# Antibody Fv variants against a bacterial N-acetyltransferase

The target is a bacterial N-acetyltransferase: MRMRKPPPLTSDSMSNPSSGHPVVLNEDKRRFEANVDGSLAVAEFIKTKDKLILTHTEVPPALSGKGIASLLAKTALQYARSSGLRVMPLCPFMAGYMARHPEWESLLVPGINVA

The starting Fv, numbered sequentially along each chain: VH: EVQLVESGGGLVQPGGSLRLSCAASGFTADVTIDNWVRQAPGKGLEWVGDIIAYEGESTTHYAESVKGRFTISRDDSKNSLYLQMNSLKTEDTAVYYCARTGIYEESGVISPIKDGPWGQGTTVTVSS VL: DIVMTQTPLSLSVTPGQPASISCKSSQSLSDSFVPAYLNWVLQKPGQSPQRLIFEVSKRASGVPDRFSGSGSGTDFTLKISRVEAEDVGVYYCMQRFGRRTFGQGTKLEIK

Co-folded model of the target and the binder:
């Protein structure tokens, strides 16, 4: 069975239904996407056989302060864990997120420090 | 110690093309974050774009003023960064700097480094 | 893009006296969970830019402790407790929260 597009990661437990959309993995553009009221927030990556390198996070000003960047981070880290990938958070936001959420520390590429 | 040397600047007419190079020496890293920054005569610094590279994969980002006209690339075998500039305009006249940040293994452990050095710059003049 | 506005654009300082440079961003550089990604860069006369401060207040390697950075949200400050002759040059703030943008620069001169 062929899949044209991966299903949304979740739609019912991650956010206020009136304020958000599920995060979608876009493999072609190598990014996680959250489309919220027509504005697109993204978390970009480079993926290798054993690593997810989080390179850039961008949230439009209209979506600032709504927890969208944290939602992207959590989704990317859940994806890395379920995929057996170690994480290299090159993006300043992602590094800060992992520093403040030590439950994800075991995913870090050995030798990478976030604090 | 890391050194960066930009080259390839020169005089070019509007609408022309030019390719800048940035040769890095003193280290190779597993991940590199390379930036191009320019400074027009008598003006401040302006970010042009970057490339983040790992194991033959890369991603690039560009300032809106150059998007679609400039392309950043790398040649890992030469430890070099390139800026291909097409459809040049007089407002592209500037000194162009490269700057590199890398993550490298140290004592058997990958240790991140902060920002690395800047190069000395290469001058591009776009004039009739 | 996030606009960075520096004040003043020019400073003339007697050696040994303090200096202060303000940098304001057009939008917040952090949310409640993310430290602000605000850097300061120095370009000395005739030289390439060099790192000075990263993550608001962290000094780059080799930067003397008379340099300090502070601020949050949209308002950031670079301070030099005692200006020395080698501090002359143009100081830029730069944000890395989104696509990088620089302030206009502040030229520091010795009286």
């Amino acid at each position: 069975m062929r899949m044209r597009k991966p299903p949304p990661l979740t739609s019912d437990s991650m956010s206020n239904p009136s304020s958000g959309h599920p995060v979608v993995l876009n493999e072609d553009k190598r990014r996680f996407e959250a489309n919220v009221d027509g504005s697109l927030a993204v978390a970009e990556f480079i993926k290798t056989k054993d690593k997810l390198i989080l390179t850039h996070t961008e949230v439009p000003p209209a979506l600032s302060g709504k927890g969208i960047a944290s939602l992207l981070a959590k989704t990317a880290l859940q994806y890395a864990r379920s995929s057996g990938l170690r994480v290299m958070p090159l993006c300043p936001f992602m590094a800060g997120y992992m520093a403040r959420h030590p439950e994800w520390e075991s995913l870090l590429v050995p030798g990478i420090n976030v604090a | 110690e890391v050194q960066l040397v930009e080259s390839g600047g020169g005089l070019v007419q509007p609408g022309g093309s030019l390719r800048l190079s940035c040769a890095a020496s003193g280290f190779t890293a597993d991940v590199t974050i390379d930036n191009w920054v320019r400074q027009a005569p008598g003006k401040g610094l302006e970010w042009v774009g970057d490339i983040i590279a790992y194991e033959g994969e890369s991603t690039t980002h560009y300032a809106e003023s150059v998007k679609g006209r400039f392309t950043i690339s790398r040649d890992d075998s030469k430890n070099s960064l390139y800026l291909q500039m097409n459809s040049l305009k007089t407002e592209d006249t500037a000194v162009y700097y490269c700057a590199r940040t890398g993550i490298y293994e140290e004592s058997g452990v990958i240790s991140p480094i902060k920002d690395g050095p800047w190069g000395q710059g290469t001058t591009v003049t776009v004039s009739s | 893009d996030i606009v960075m506005t520096q004040t003043p654009l020019s400073l003339s300082v007697t050696p040994g006296q303090p200096a202060s440079i303000s940098c304001k961003s057009s939008q917040s550089l952090s949310d409640s969970f993310v430290p602000a990604y605000l850097n300061w860069v120095l370009q000395k006369p005739g030289q390439s830019p060099q790192r000075l401060i990263f993550e608001v207040s962290k000094r780059a390697s080799g930067v003397p402790d008379r340099f300090s950075g502070s601020g949050s949200g949209t308002d950031f400050t670079l301070k030099i407790s005692r200006v020395e002759a080698e501090d002359v040059g143009v100081y830029y703030c730069m944000q890395r929260f989104g696509r990088r943008t620089f302030g206009q620069g502040t030229k520091l001169e010795i009286k």

All structures and binding effects here are a model's predictions, untested in any assay.

## Round 1: light-chain V34Q

Q: What does a longer, polar side chain at light-chain V34 in CDR-L1 do?

A: It is predicted to be neutral, so the start remains the current lead. Valine has no stable partner, whereas glutamine reaches target G96 and hydrogen-bonds to the backbone of target V114. The cost of stripping water from the amide may offset these gains.

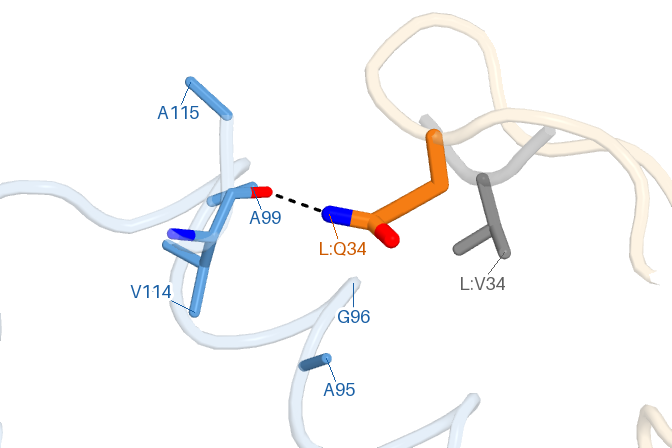
Light-chain V34Q, with the old side chain gray, the new one orange, and target residues including G96 and V114 blue. Here and below, any dashes link polar atoms that lie close in one sampled model; only those that persist from model to model count as bonds in the text.

## Round 2: heavy-chain E55D

Q: Does shortening heavy-chain E55 in CDR-H2 to aspartate matter?

A: No real change is predicted, and the substitution is dropped. The charge is preserved, and either side chain only grazes target T48.

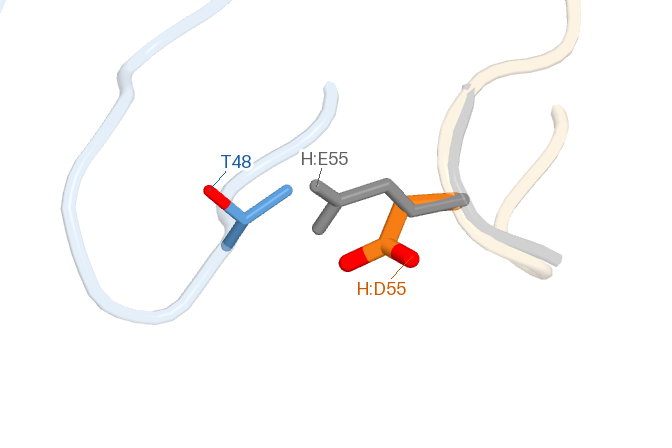
Heavy-chain E55D beside target T48.

## Round 3: heavy-chain Y54F, light-chain F33N

Q: What if heavy-chain Y54 in CDR-H2 loses its hydroxyl while light-chain F33 in CDR-L1 becomes asparagine?

A: The pair is predicted to bind worse and is discarded. Heavy-chain F54 still meets target T48, K51 and I53 and adds M88, but loses the hydrogen bond to K51. Light-chain N33 trades packing against target R100 for a backbone hydrogen bond. The Fv also shifts, parting heavy-chain T59 from target I46.

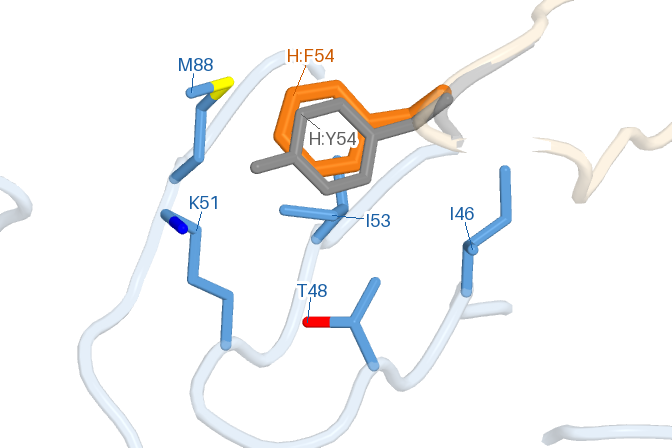
Heavy-chain Y54F among target T48, K51, I53 and M88.

## Round 4: heavy-chain T59W and V109Y

Q: How do large aromatics fare at heavy-chain T59 in CDR-H2 and V109 in CDR-H3?

A: They are expected to hurt badly, and the current lead stands. The threonine lies against target I46 and T55, while the valine skims target G111. The variant cannot be placed reliably, so crowding by either ring is only a guess.

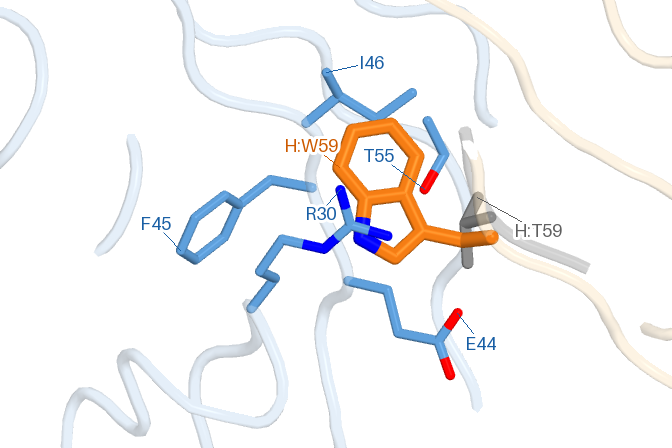
Heavy-chain T59W, overlaid on the earlier pose near target I46 and T55.

## Round 5: heavy-chain T59Y, light-chain F33W

Q: What about tyrosine at heavy-chain T59, with tryptophan at light-chain F33?

A: This is predicted to be deleterious, and neither is kept. The original residues touch target I46 and T55, and target R100, respectively; the new contacts are uncertain. Heavy-chain position 59 may lack room for a ring, though neither round isolates it.

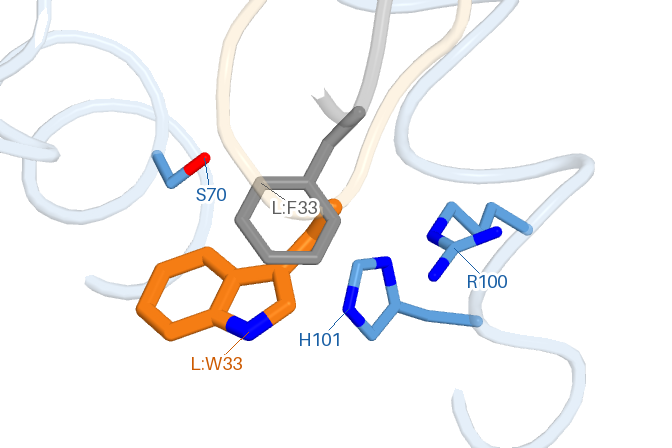
Light-chain F33W near target R100 and H101.

## Round 6: heavy-chain I52Q and P112Q

Q: What follows when glutamine replaces heavy-chain I52 in CDR-H2 and P112 in CDR-H3?

A: Far worse binding is predicted, so both revert. The isoleucine rests against target T55, while the proline has no lasting target contact but may shape its loop. With no dependable model of the complex, either could be responsible.

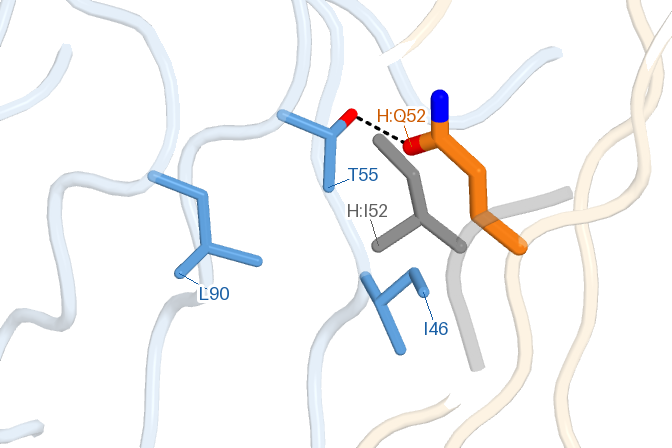
Heavy-chain I52Q with target I46, T55 and L90.

## Round 7: heavy-chain S58G and I110P

Q: How does the Fv respond to flexible glycine at heavy-chain S58 in CDR-H2 and rigid proline at heavy-chain I110 in CDR-H3?

A: The combination is expected to hurt and is set aside. Serine's backbone hydrogen bond to target R30 disappears, and proline, like isoleucine, only brushes the target loop around G111. As the Fv moves, heavy-chain E105 gains a salt bridge to target K51, but heavy-chain E57 leaves target I46. Altered loop geometry is a plausible cause.

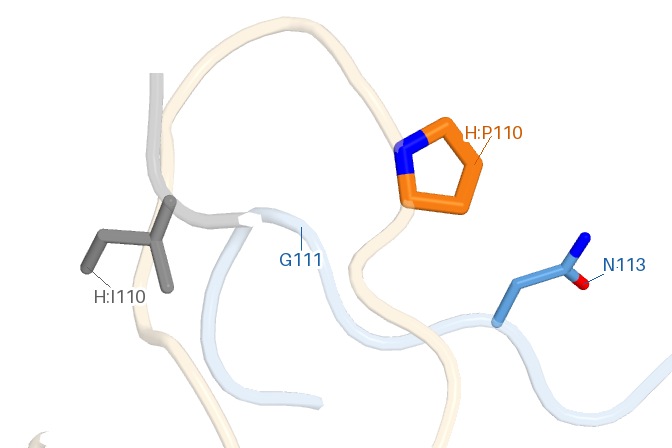
Heavy-chain I110P beside target G111 and N113.

## Round 8: heavy-chain V31Y and S58E

Q: What comes of a ring at heavy-chain V31 in CDR-H1 and an acid at heavy-chain S58?

A: They are predicted to be strongly deleterious, leaving the current lead unchanged. The valine contacts target M88, and the serine bonds to target R30. Larger residues may fit poorly at either site, but the variant's placement is too uncertain to tell.

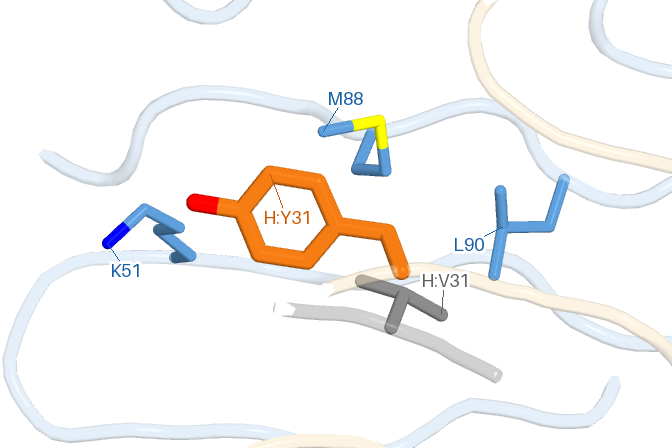
Heavy-chain V31Y near target K51, M88 and L90.

## Round 9: heavy-chain I103N, light-chain D31L

Q: What if heavy-chain I103 in CDR-H3 turns polar while light-chain D31 in CDR-L1 turns hydrophobic?

A: The variant is predicted to bind much worse and is dropped. The isoleucine covers target L90, while the aspartate only grazes target F93. No trustworthy arrangement emerges; losing the hydrophobic match with target L90 is one possible reason.

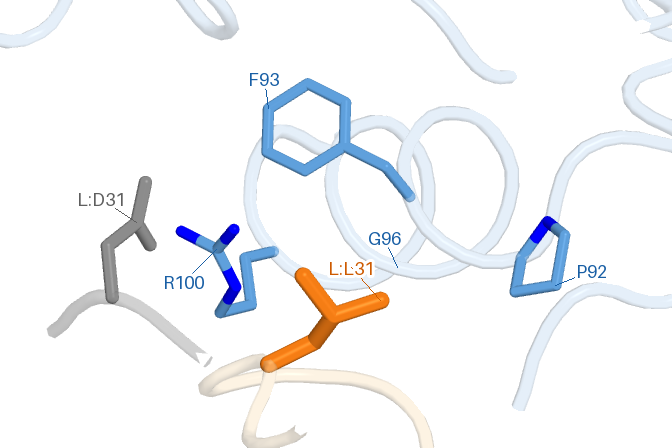
Light-chain D31L, overlaid on the earlier pose near target F93 and R100.

## Round 10: light-chain F33Q

Q: How does glutamine alone compare with light-chain F33?

A: It is predicted to be neutral, and phenylalanine stays. Both lie against target R100, which suggests that this contact needs no aromatic ring.

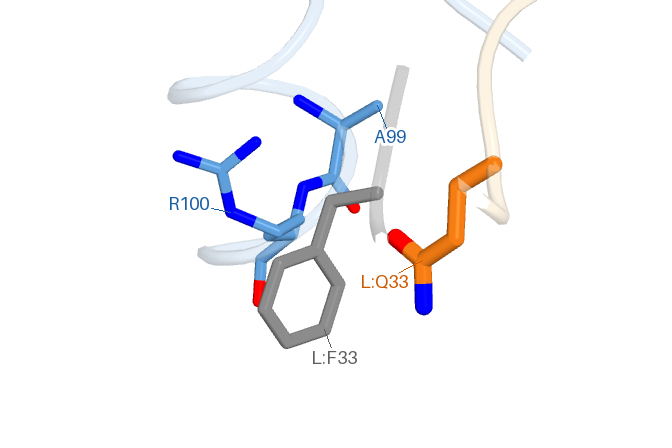
Light-chain F33Q beside target A99 and R100.

## Round 11: heavy-chain I52Q

Q: What does heavy-chain I52Q do by itself?

A: It is expected to hurt severely, so isoleucine stays. Again the complex cannot be modelled with confidence, and this substitution is enough to account for round 6. The site against target T55 probably suits a branched hydrophobic group better than an amide needing hydrogen-bond partners.

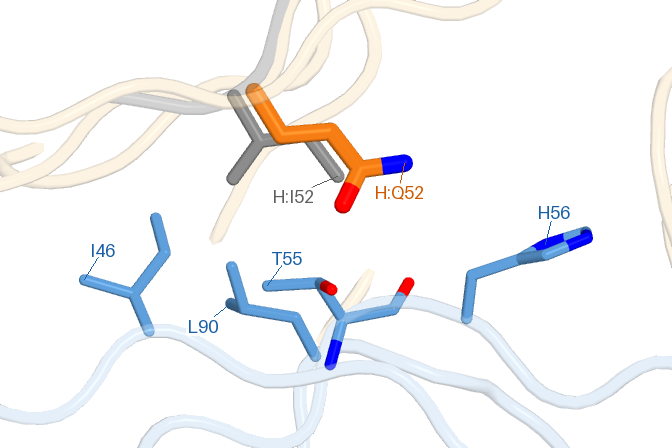
Heavy-chain I52Q among target I46, T55, H56 and L90.

## Round 12: heavy-chain Y54F

Q: What does heavy-chain Y54F do by itself?

A: Worse binding is predicted, and tyrosine is retained. The ring keeps target K51 and I53 and gains M88, but loses T48 and the hydrogen bond to K51. The hydroxyl therefore seems valuable, which may also explain round 3.

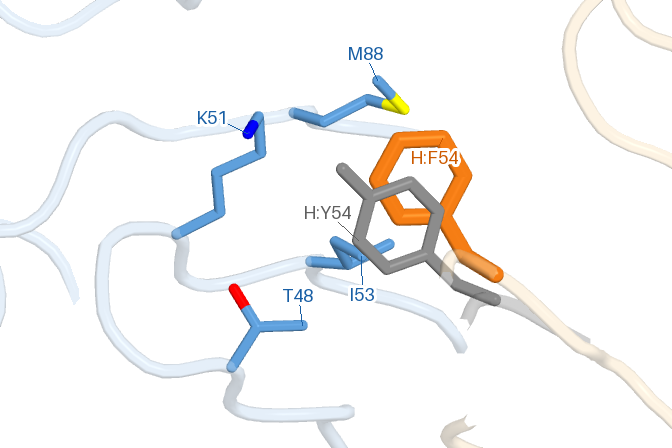
Heavy-chain Y54F with target T48, K51, I53 and M88.

## Round 13: heavy-chain Y54Q and S58L

Q: How does CDR-H2 take glutamine at heavy-chain Y54 and leucine at heavy-chain S58?

A: The pair is predicted to be highly deleterious and is not kept. The original residues hydrogen-bond to target K51 and R30, and the new contacts are unresolved. Glutamine can form hydrogen bonds but probably cannot replace the ring's broad surface; leucine may also contribute.

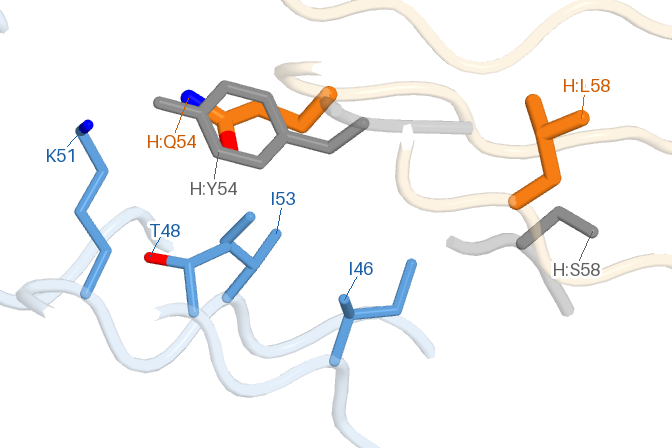
Heavy-chain Y54Q and S58L with target I46, T48, K51 and I53.

## Round 14: light-chain V34Y and R99L

Q: What happens with tyrosine at light-chain V34 and leucine at light-chain R99 in CDR-L3?

A: This variant is predicted to bind better and becomes the current lead. Where valine had no stable partner, tyrosine lies along target A95, G96 and V114 and hydrogen-bonds to the V114 backbone. Leucine settles against target H56, whereas arginine only skimmed target E58. Glutamine bonded to the same backbone in round 1 without predicted benefit, so added packing by either new residue is the likelier cause.

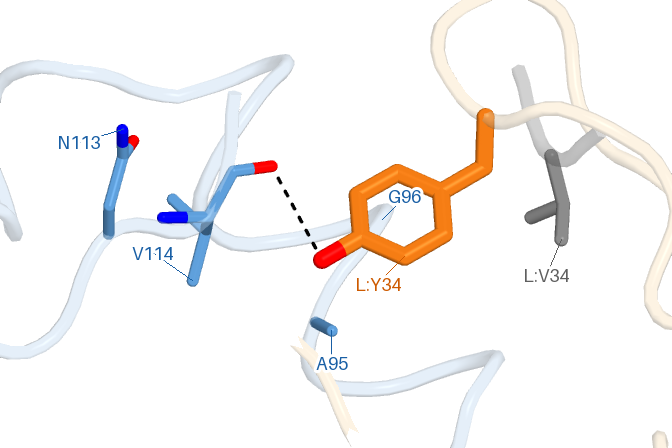
Light-chain V34Y with target A95, G96 and V114.

## Round 15: light-chain F33R and Y37Q

Q: What if two CDR-L1 aromatics, light-chain F33 and Y37, become arginine and glutamine?

A: Together they are expected to help, and both join the current lead. Arginine keeps the contacts with target A99 and R100, and glutamine keeps target P92, which light-chain Y34 now reaches too. These small differences do not clearly explain the gain, especially with two arginines side by side.

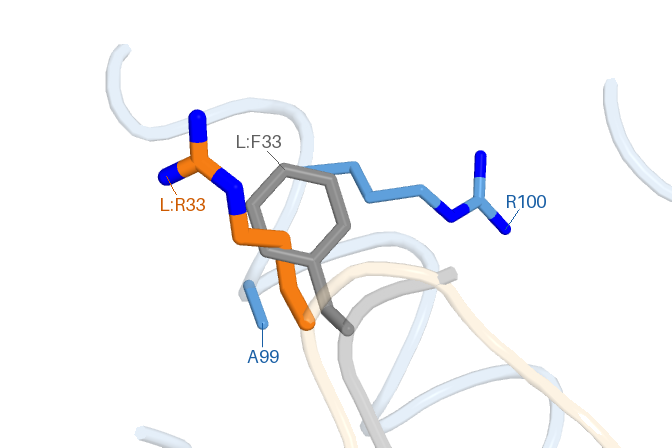
Light-chain F33R beside target A99 and R100.

## Round 16: heavy-chain I110F

Q: How does phenylalanine compare with heavy-chain I110 in CDR-H3?

A: The substitution is predicted to be beneficial and is carried forward. Isoleucine rests only on target I112, while phenylalanine spans target K51, M88, V109 and I112, and its backbone hydrogen-bonds to that of target P110. The ring appears to fill a largely nonpolar space between the target's strands and loop.

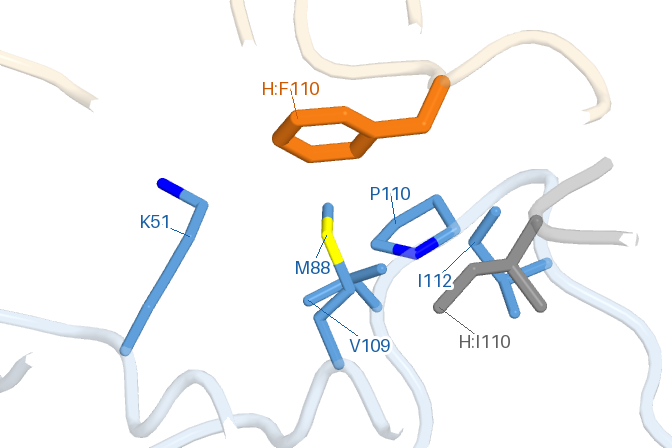
Heavy-chain I110F among target K51, M88, V109, P110 and I112.

## Round 17: light-chain D31L and R33D

Q: What results from removing the charge at light-chain D31 and reversing it at light-chain R33?

A: The net effect is predicted to be neutral, so the current lead stands. Leucine exchanges contact with target G96 and a salt bridge to target R100 for packing against target P92 and F93. The new aspartate loses arginine's hold on target A99 and R100. Hydrophobic gains may balance these losses.

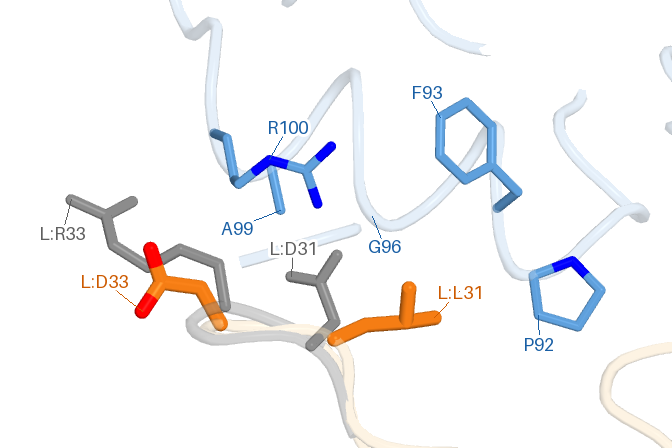
Light-chain D31L and R33D with target P92, F93, A99 and R100.

## The resulting design

The best design comes from round 16 and is predicted to bind far better than the start. It carries heavy-chain I110F and light-chain F33R, V34Y, Y37Q and R99L.

Its sequence: VH: EVQLVESGGGLVQPGGSLRLSCAASGFTADVTIDNWVRQAPGKGLEWVGDIIAYEGESTTHYAESVKGRFTISRDDSKNSLYLQMNSLKTEDTAVYYCARTGIYEESGVFSPIKDGPWGQGTTVTVSS VL: DIVMTQTPLSLSVTPGQPASISCKSSQSLSDSRYPAQLNWVLQKPGQSPQRLIFEVSKRASGVPDRFSGSGSGTDFTLKISRVEAEDVGVYYCMQRFGLRTFGQGTKLEIK

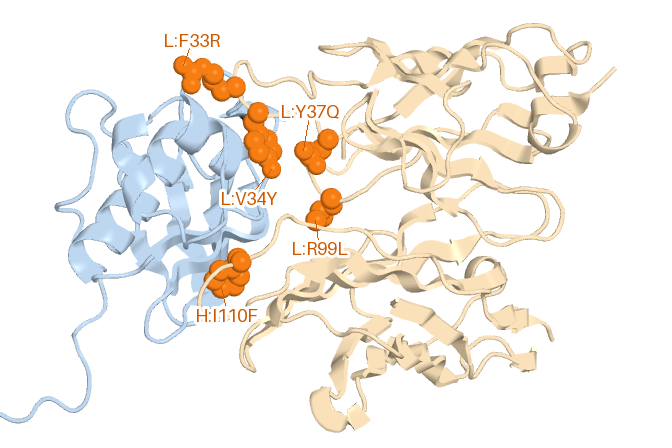
The whole complex, with the target pale blue, the Fv pale orange and side chains that differ from the start as orange spheres.

## What this target wants from a binder

Along the target's strands, the predictions favor hydrophobic heavy-chain I52 against target T55, and heavy-chain Y54 with its hydroxyl bonded to target K51. Nearby, heavy-chain E57 and S58 engage target R30, and heavy-chain H61 bonds to target E44. In CDR-H3, they favor aromatic heavy-chain F110 between target M88 and I112.

With support only from paired substitutions, they also favor light-chain Y34 against the target helix at A95 and G96, nonpolar light-chain L99 at target H56, and light-chain R33 with Q37. Light-chain position 33 accepts several long side chains beside target R100.

The clearest things to avoid are glutamine at heavy-chain I52 and loss of the heavy-chain Y54 hydroxyl. Less certainly, the predictions disfavor rings at heavy-chain V31 or T59, replacing heavy-chain S58, and a polar residue at heavy-chain I103 facing target L90.